# Changing the interface of a minibinder against a MarR family regulator

The surface covered by this binder consists of one face of a long helix, together with the end of another helix and its adjoining loop. It belongs to a MarR family winged helix-turn-helix transcriptional regulator from Maritalea. The 94-residue minibinder meets it through its own helices 3 and 4 and the loop between them.

Target sequence: MTKNLHVELIDHIGLDLWRAAKSWKQLLTDQMVAAGYEWYAGAPGMLTMHIGPNGISQSKLQDRAQLSKQAVQQLLDKLEQDGVIERVPHPTDKRAKLVRFTKVGLSALLLANQIKQQIEQDYREALGEDQFATLQAALKKLNAMNDA

Starting binder: STEKEQREFLRGVEQSTREAVKNGISADDVVDSLKKRFRLSPKEEAFLRLFRFMFRVLLQLLKESGDSPEENEKFLQLFLRRVRRAFWSILRAR

Here is the predicted structure of the unmutated complex.
Amino acid sequence: MTKNLHVELIDHIGLDLWRAAKSWKQLLTDQMVAAGYEWYAGAPGMLTMHIGPNGISQSKLQDRAQLSKQAVQQLLDKLEQDGVIERVPHPTDKRAKLVRFTKVGLSALLLANQIKQQIEQDYREALGEDQFATLQAALKKLNAMNDA
Amino acid sequence: STEKEQREFLRGVEQSTREAVKNGISADDVVDSLKKRFRLSPKEEAFLRLFRFMFRVLLQLLKESGDSPEENEKFLQLFLRRVRRAFWSILRAR
Repeated sequence: MTKNLHVELIDHIGLDLWRAAKSWKQLLTDQMVAAGYEWYAGAPGMLTMHIGPNGISQSKLQDRAQLSKQAVQQLLDKLEQDGVIERVPHPTDKRAKLVRFTKVGLSALLLANQIKQQIEQDYREALGEDQFATLQAALKKLNAMNDA
Repeated sequence: STEKEQREFLRGVEQSTREAVKNGISADDVVDSLKKRFRLSPKEEAFLRLFRFMFRVLLQLLKESGDSPEENEKFLQLFLRRVRRAFWSILRAR
């Protein structure tokens, strides 16, 4: 008997965190897509966040991304076809391949860094320096708490 | 601005890019010169902000890569294709 059951959607900090992160990501990815890096906005772009400046083995990439070998292979095939990454023999493990960025891939990451810096400057101007610094410190503290 | 004026601006951007790569002119100087030469709409100014970042990256990679002149020219042609795509993507956005 559910007569008179009242369910309200509440306003909570989780909604604010998700909306702010979504807005930040949209600001970044819209410009990356405009610059011709459509792959950056989707699953291939998320995979590249786990590739370091010196590259990474495919097995370590699977672990970091929490994706199956098949899923990683499909995303890497697309990134390689788009000229973003290359797969080369691993320098110290002949059974492995090293995944690393091409010059095109590096140019996209460098552009993304420029855009991230501009978004941060825009946030500082909108919030003021003190409020931005407090927000940044609070986020870092929350992340450290969750990682422990 | 009209489509004719937009095409003239884009041609100016492409010509200035090639001249700057050849003559070692900075991305900031190119952008500042283009702002003086053209009366820009808000969308063209938004494009030019993105272009400034794209061009800084191009110039960094050309300086640091040690690639042959032929490889640099291919990369410049790829860059200009991305610039044209970015321009029309921004100008046609709602």

All structures and outcomes described here are computed predictions, not measurements. Each mutant is compared with its parent, the best design so far.

## Leu50Lys and Phe75Ala

Binder Leu50, in helix 3, lies lightly against target Gln31, Ala34, Ala35, Leu111 and Ile115. Phe75, in helix 4, rests on target Lys103 and Val104. Together, the changes severely compromise predicted affinity. No reliable bound structure emerges; a charge in greasy surroundings and the loss of a ring could both contribute.

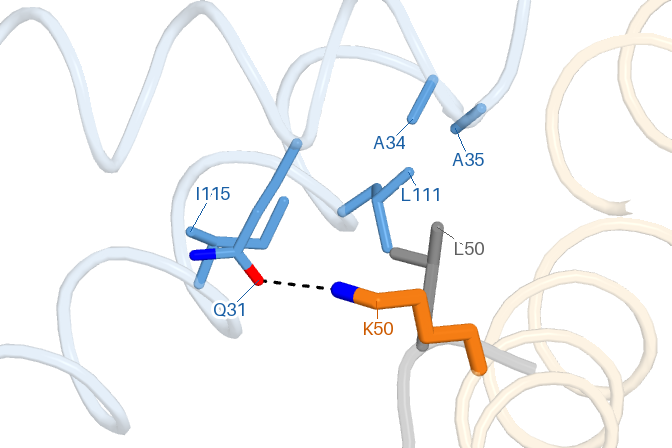
Leu50Lys near target Ala35, Leu111 and Ile115, with the old side chain gray, the new one orange and target residues blue. Throughout, dashed lines are the polar contacts of just the one model drawn; some don't hold up in repeat predictions, and the text doesn't count them.

## Phe75Met

Here only the ring lying on target Lys103 and Val104 is replaced. Phe75Met is predicted to be detrimental to binding. Methionine merely grazes Lys103, and binder Gln60 replaces Leu61 against target Leu110. The flexible chain probably covers this patch less well than the ring.

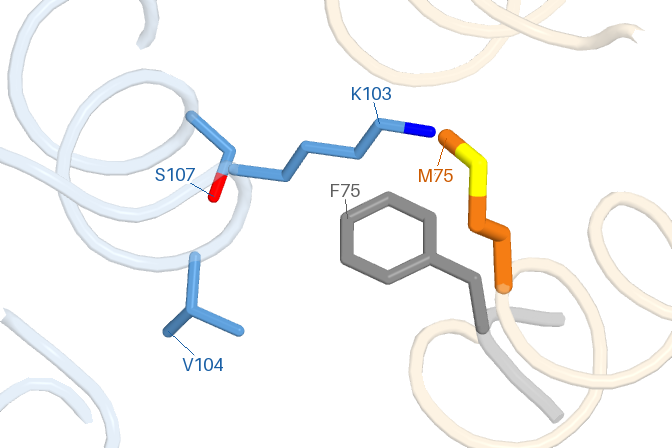
Phe75Met beside target Lys103, Val104 and Ser107.

## Leu50Ile and Phe75Tyr

This mutant moves the branch point of Leu50, near target Ala35, and adds a hydroxyl to the ring on target Lys103 and Val104. With both present, the binder's hold is expected to loosen greatly. Ile50 meets target Gln31, but Tyr75 keeps only Lys103, and binder Leu61 leaves target Ser107 and Leu110. Lost packing may be responsible, though neither change can be singled out.

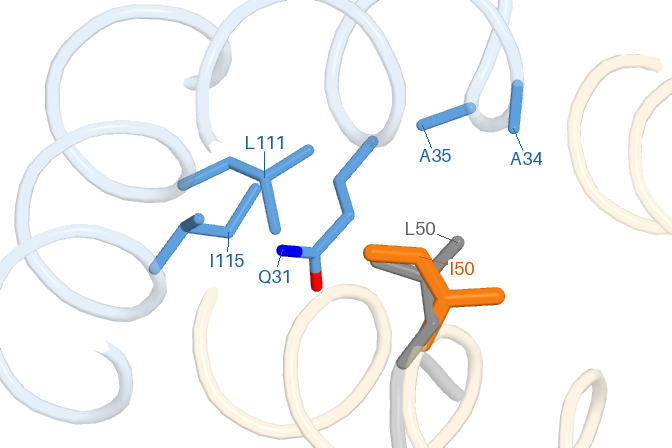
Leu50Ile with target Gln31, Ala35 and Leu111.

## Arg82His and Ser89Ala

In helix 4, Arg82 lies against target Ala35 and Tyr37, hydrogen-bonding to the latter, while Ser89 touches target Ala34. The prediction is a worse binder. Ala89 retains Ala34, and His82 contacts target Gly36 and Tyr37 without the hydrogen bond, perhaps because it lacks arginine's reach.

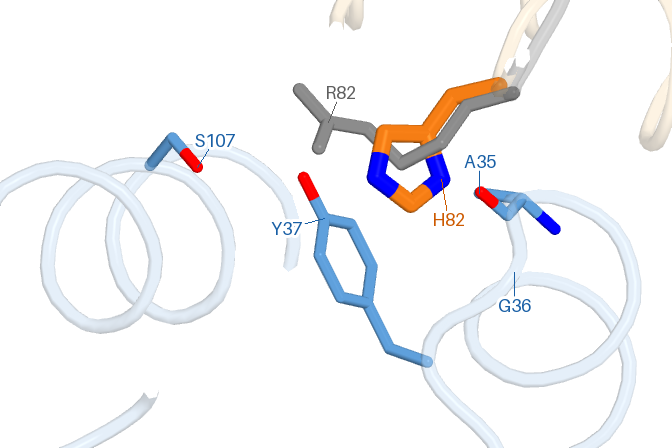
Arg82His beside target Ala35, Gly36 and Tyr37.

## Ser65Asn

Ser65, at the end of helix 3, only brushes target Lys103. Ser65Asn makes for a worse binder in the model. The larger asparagine brushes the same lysine, so the contacts do not explain the loss.

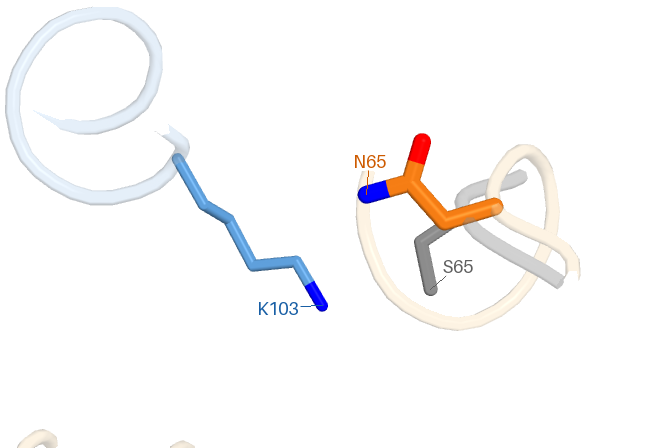
Ser65Asn near target Lys103.

## Met54Lys and Arg82Ser

Met54, in helix 3, spans target Ala35 and Leu111, and Arg82 hydrogen-bonds to target Tyr37. The mutant is predicted to bind far less strongly than the parent. Its placement is uncertain, but lysine would bring charge to a nonpolar patch, and serine is probably too short to replace arginine.

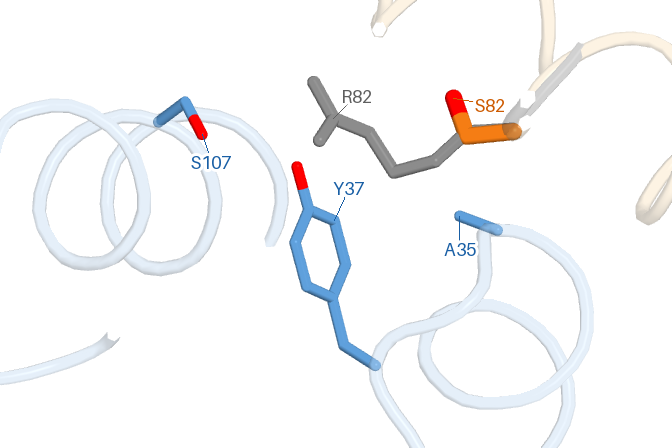
Arg82Ser, superimposed on the parent's pose, near target Ala35 and Tyr37.

## Asp67Ser

Asp67, in the binder's loop, forms a salt bridge with target Lys103. The Asp67Ser change sharply compromises predicted affinity. Serine makes no lasting contact, and binder Phe75 also loses target Val104. The charge pair may therefore both attract the target and steady nearby packing.

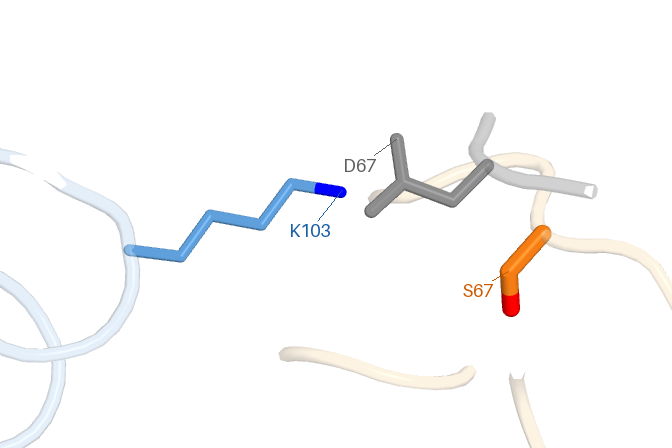
Asp67Ser with target Lys103.

## Phe75Pro and Arg85Tyr

Phe75 covers target Lys103 and Val104; farther along helix 4, Arg85 touches target Gly36 and pairs with Glu38. These changes are predicted to be detrimental to binding. Tyr85 settles on target Ala34 and Gly36, but Pro75 has no stable contact, and binder Asp67 loses its salt bridge. Proline, lacking a backbone NH, may also disturb the helix.

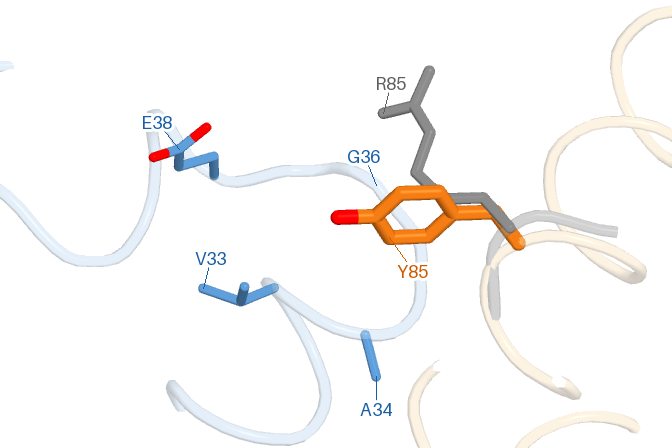
Arg85Tyr beside target Ala34, Gly36 and Glu38.

## Leu50Lys and Ala86Val

Leu50 skims the patch around target Leu111, while Ala86, in helix 4, shares a backbone hydrogen bond with target Ala34. With both changed, the modelled hold loosens drastically. No dependable complex is found, as with the earlier Lys50 mutant. This suggests that lysine suits the position poorly, although neither mutant tests it alone.

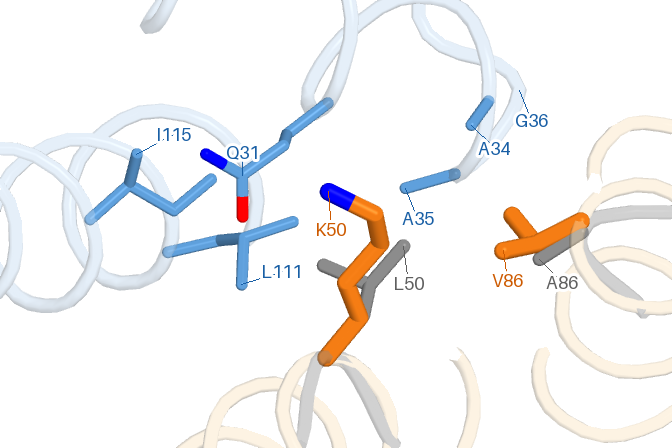
Leu50Lys and Ala86Val, superimposed on the parent's pose, near target Ala34, Ala35 and Leu111.

## Ala86Val and Ser89Ile

Both original residues are small and meet target Ala34. The computed result is a worse binder. Val86 touches target Ala35 but lacks the backbone hydrogen bond, Ile89 finds no steady partner, and binder Met54 loses Ala35. Branched side chains may prevent the two backbones from approaching closely.

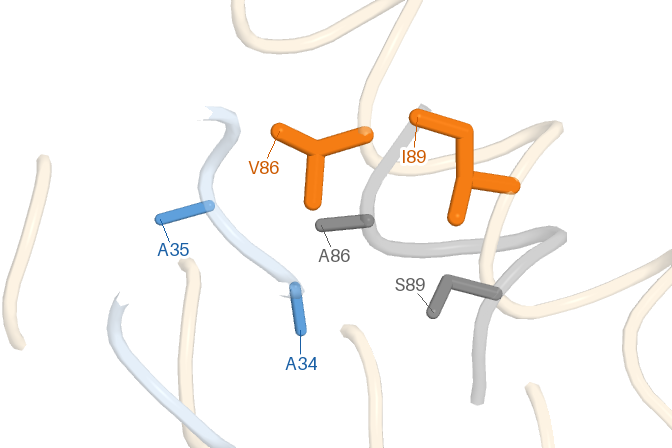
Ala86Val and Ser89Ile beside target Ala34 and Ala35.

## Arg85Trp

Arg85 contacts target Gly36 and forms a salt bridge with Glu38. Arg85Trp makes for an essentially unchanged binder in the prediction. Tryptophan grazes target Val33 through Gly36 and Glu38, while binder Leu50 gains packing against Ala34 and Ala35. Either the salt bridge contributes little or this packing compensates. The starting design remains the parent.

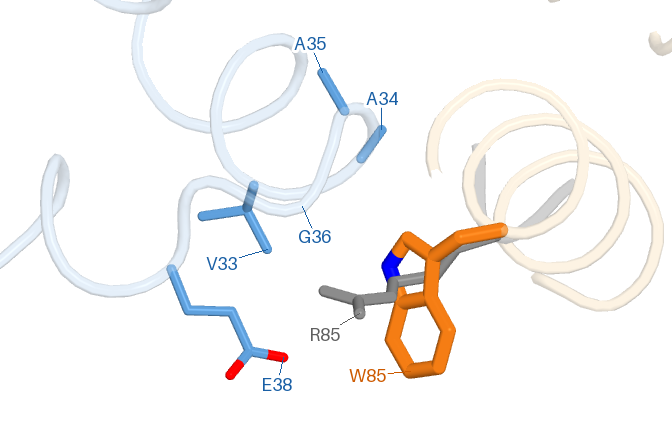
Arg85Trp with target Val33 through Gly36 and Glu38.

## Met54Arg and Ile90Val

Met54 rests on target Ala35 and Leu111, whereas Ile90, in helix 4, scarcely reaches target Ala34. This mutant is expected to bind much less strongly than the parent. Its bound arrangement is unresolved. As with Lys54, burying a charge is a plausible cause, though the accompanying change may contribute.

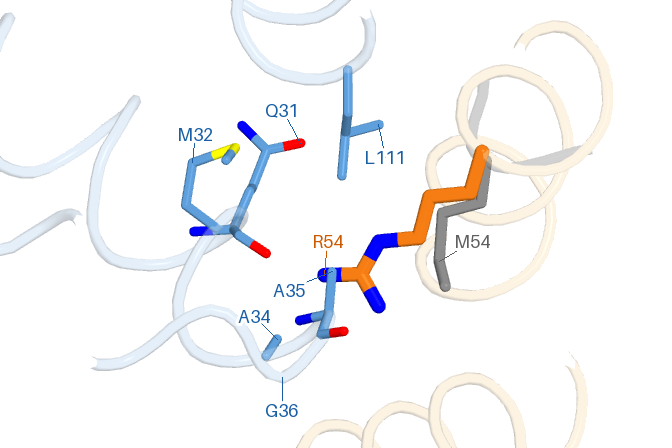
Met54Arg, superimposed on the parent's pose, near target Ala35 and Leu111.

## Val57Leu and Leu61Met

In helix 3, Val57 and Leu61 both lie against target Ser107 and Leu110, and Val57 also meets Leu111. The pair of changes greatly compromises predicted affinity. There is no trustworthy complex to inspect, but both replacements are hydrophobic, which points to shape as the difficulty.

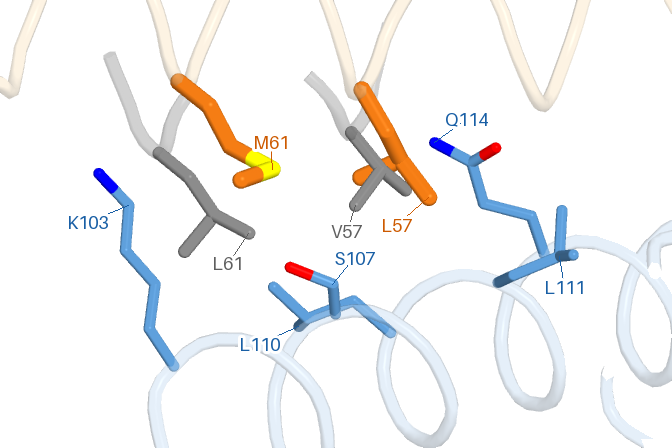
Val57Leu and Leu61Met near target Ser107, Leu110 and Leu111.

## Val57Leu and Leu61Glu

The same two residues over target Ser107 and Leu110 now become leucine and glutamate. The combination is predicted to be highly detrimental. Leu57 keeps target Leu110 and Leu111 but loses Ser107. Glu61 pairs with target Lys103, while binder Asp67 loses that bridge and Phe75 loses its packing. The new acid may compete for the lysine, and leucine may be too bulky at position 57.

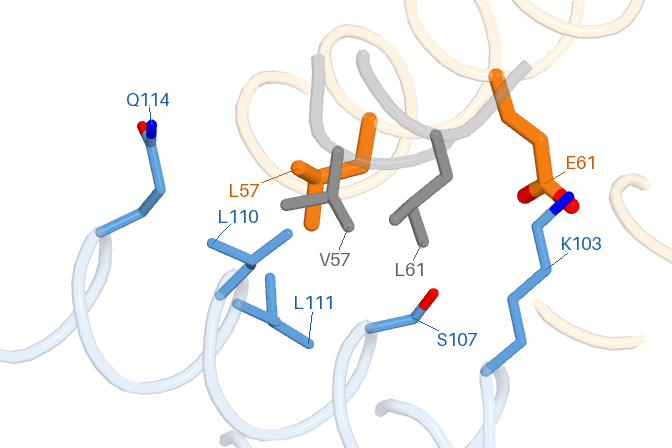
Val57Leu and Leu61Glu near target Lys103, Ser107 and Leu110.

## Phe75Trp and Arg85His

Phe75 sits on target Lys103 and Val104, and Arg85 reaches target Gly36 and Glu38. With both changes present, the binder's hold is predicted to tighten. Trp75 keeps both partners, and His85 touches target Ala34 and hydrogen-bonds to its backbone. Binder Phe53 gains target Ile115, and Leu61 shifts from Ser107 and Leu110 to Lys103. The broader ring, the new hydrogen bond or both may explain the gain. This mutant becomes the parent.

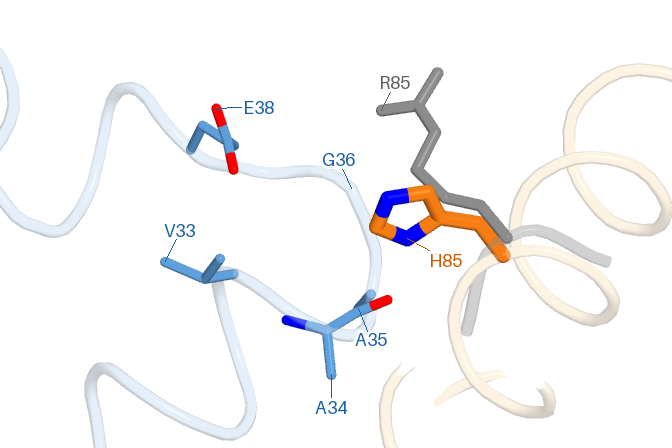
Arg85His beside target Ala34, Gly36 and Glu38.

## Leu50Ile and Arg82Gln

In the new parent, Leu50 still skims the patch around target Ala35, and Arg82 hydrogen-bonds to target Tyr37. The prediction is a far worse binder, with no convincing bound structure. Glutamine may fall short of Tyr37, and isoleucine, which branches next to the backbone, may fit the helix less well.

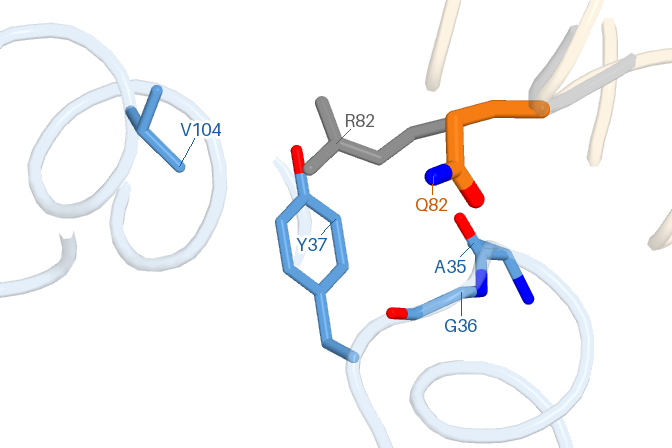
Arg82Gln, superimposed on the parent's pose, near target Ala35, Gly36 and Tyr37.

## Phe53Leu

Phe53, in helix 3, lies across target Gln114, Ile115 and Gln118. Phe53Leu makes for a better binder in the model. Leucine retains Gln114 and Ile115, while binder Arg56 loses its hydrogen bond to target Gln114 and Leu61 leaves target Lys103. These losses do not explain the gain, though a smaller side chain might seat more easily. Leu53 joins Trp75 and His85 in the parent.

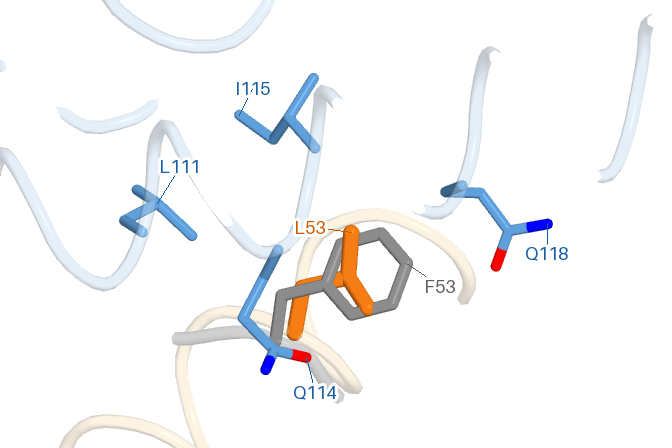
Phe53Leu beside target Gln114, Ile115 and Gln118.

## Ala93Ser

Ala93, in the binder's tail, has no persistent contact with the target. The mutant is predicted to bind about as strongly as the parent. Serine also finds no partner, probably because it lies outside the interface, and the change is not kept.

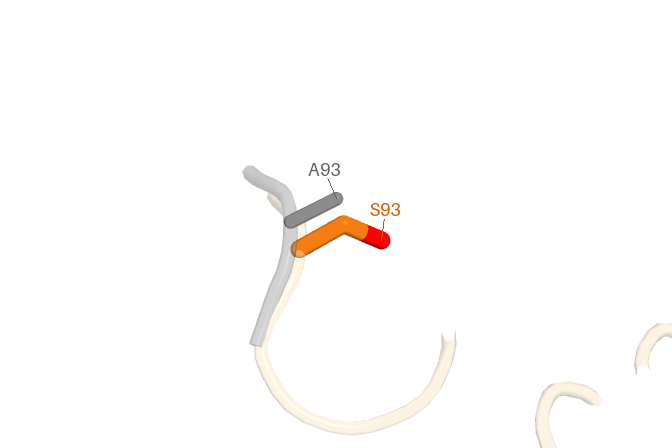
Ala93Ser, with no target residue close enough to draw.

## The resulting design

The best design carries Phe53Leu, Phe75Trp and Arg85His. It is predicted to bind far better than the starting design, and its interface is modelled with confidence.

Final binder: STEKEQREFLRGVEQSTREAVKNGISADDVVDSLKKRFRLSPKEEAFLRLFRLMFRVLLQLLKESGDSPEENEKWLQLFLRRVRHAFWSILRAR

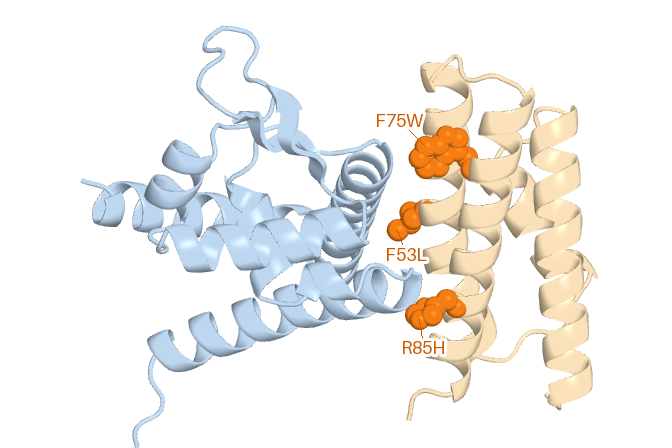
The final complex, with the target pale blue, the binder pale orange and the changed side chains as orange spheres.

## What this target wants from a binder

The predictions favor a closely fitted nonpolar face on binder helix 3. Leu50 meets target Gln31, Met54 spans Ala35 and Leu111, and Val57 covers Ser107, Leu110 and Leu111. At position 53, leucine is preferred to phenylalanine against target Gln114 and Ile115.

At one edge, the favored binder pairs Asp67 with target Lys103 and places an aromatic ring at position 75 over both Lys103 and Val104. At the other, it keeps the long Arg82 against target Tyr37 and small residues at 86 and 89 beside Ala34. Position 85 can do without its salt bridge, and histidine there is favored in combination with Trp75.

The predictions argue against removing the acid at 67, or placing asparagine at 65 or methionine at 75. With less certainty, because the changes come in pairs, they also disfavor positive charge at 50 or 54, isoleucine at 50, extra bulk at 57, 86 or 89, a competing acid at 61, tyrosine, alanine or proline at 75, and shorter side chains at 82.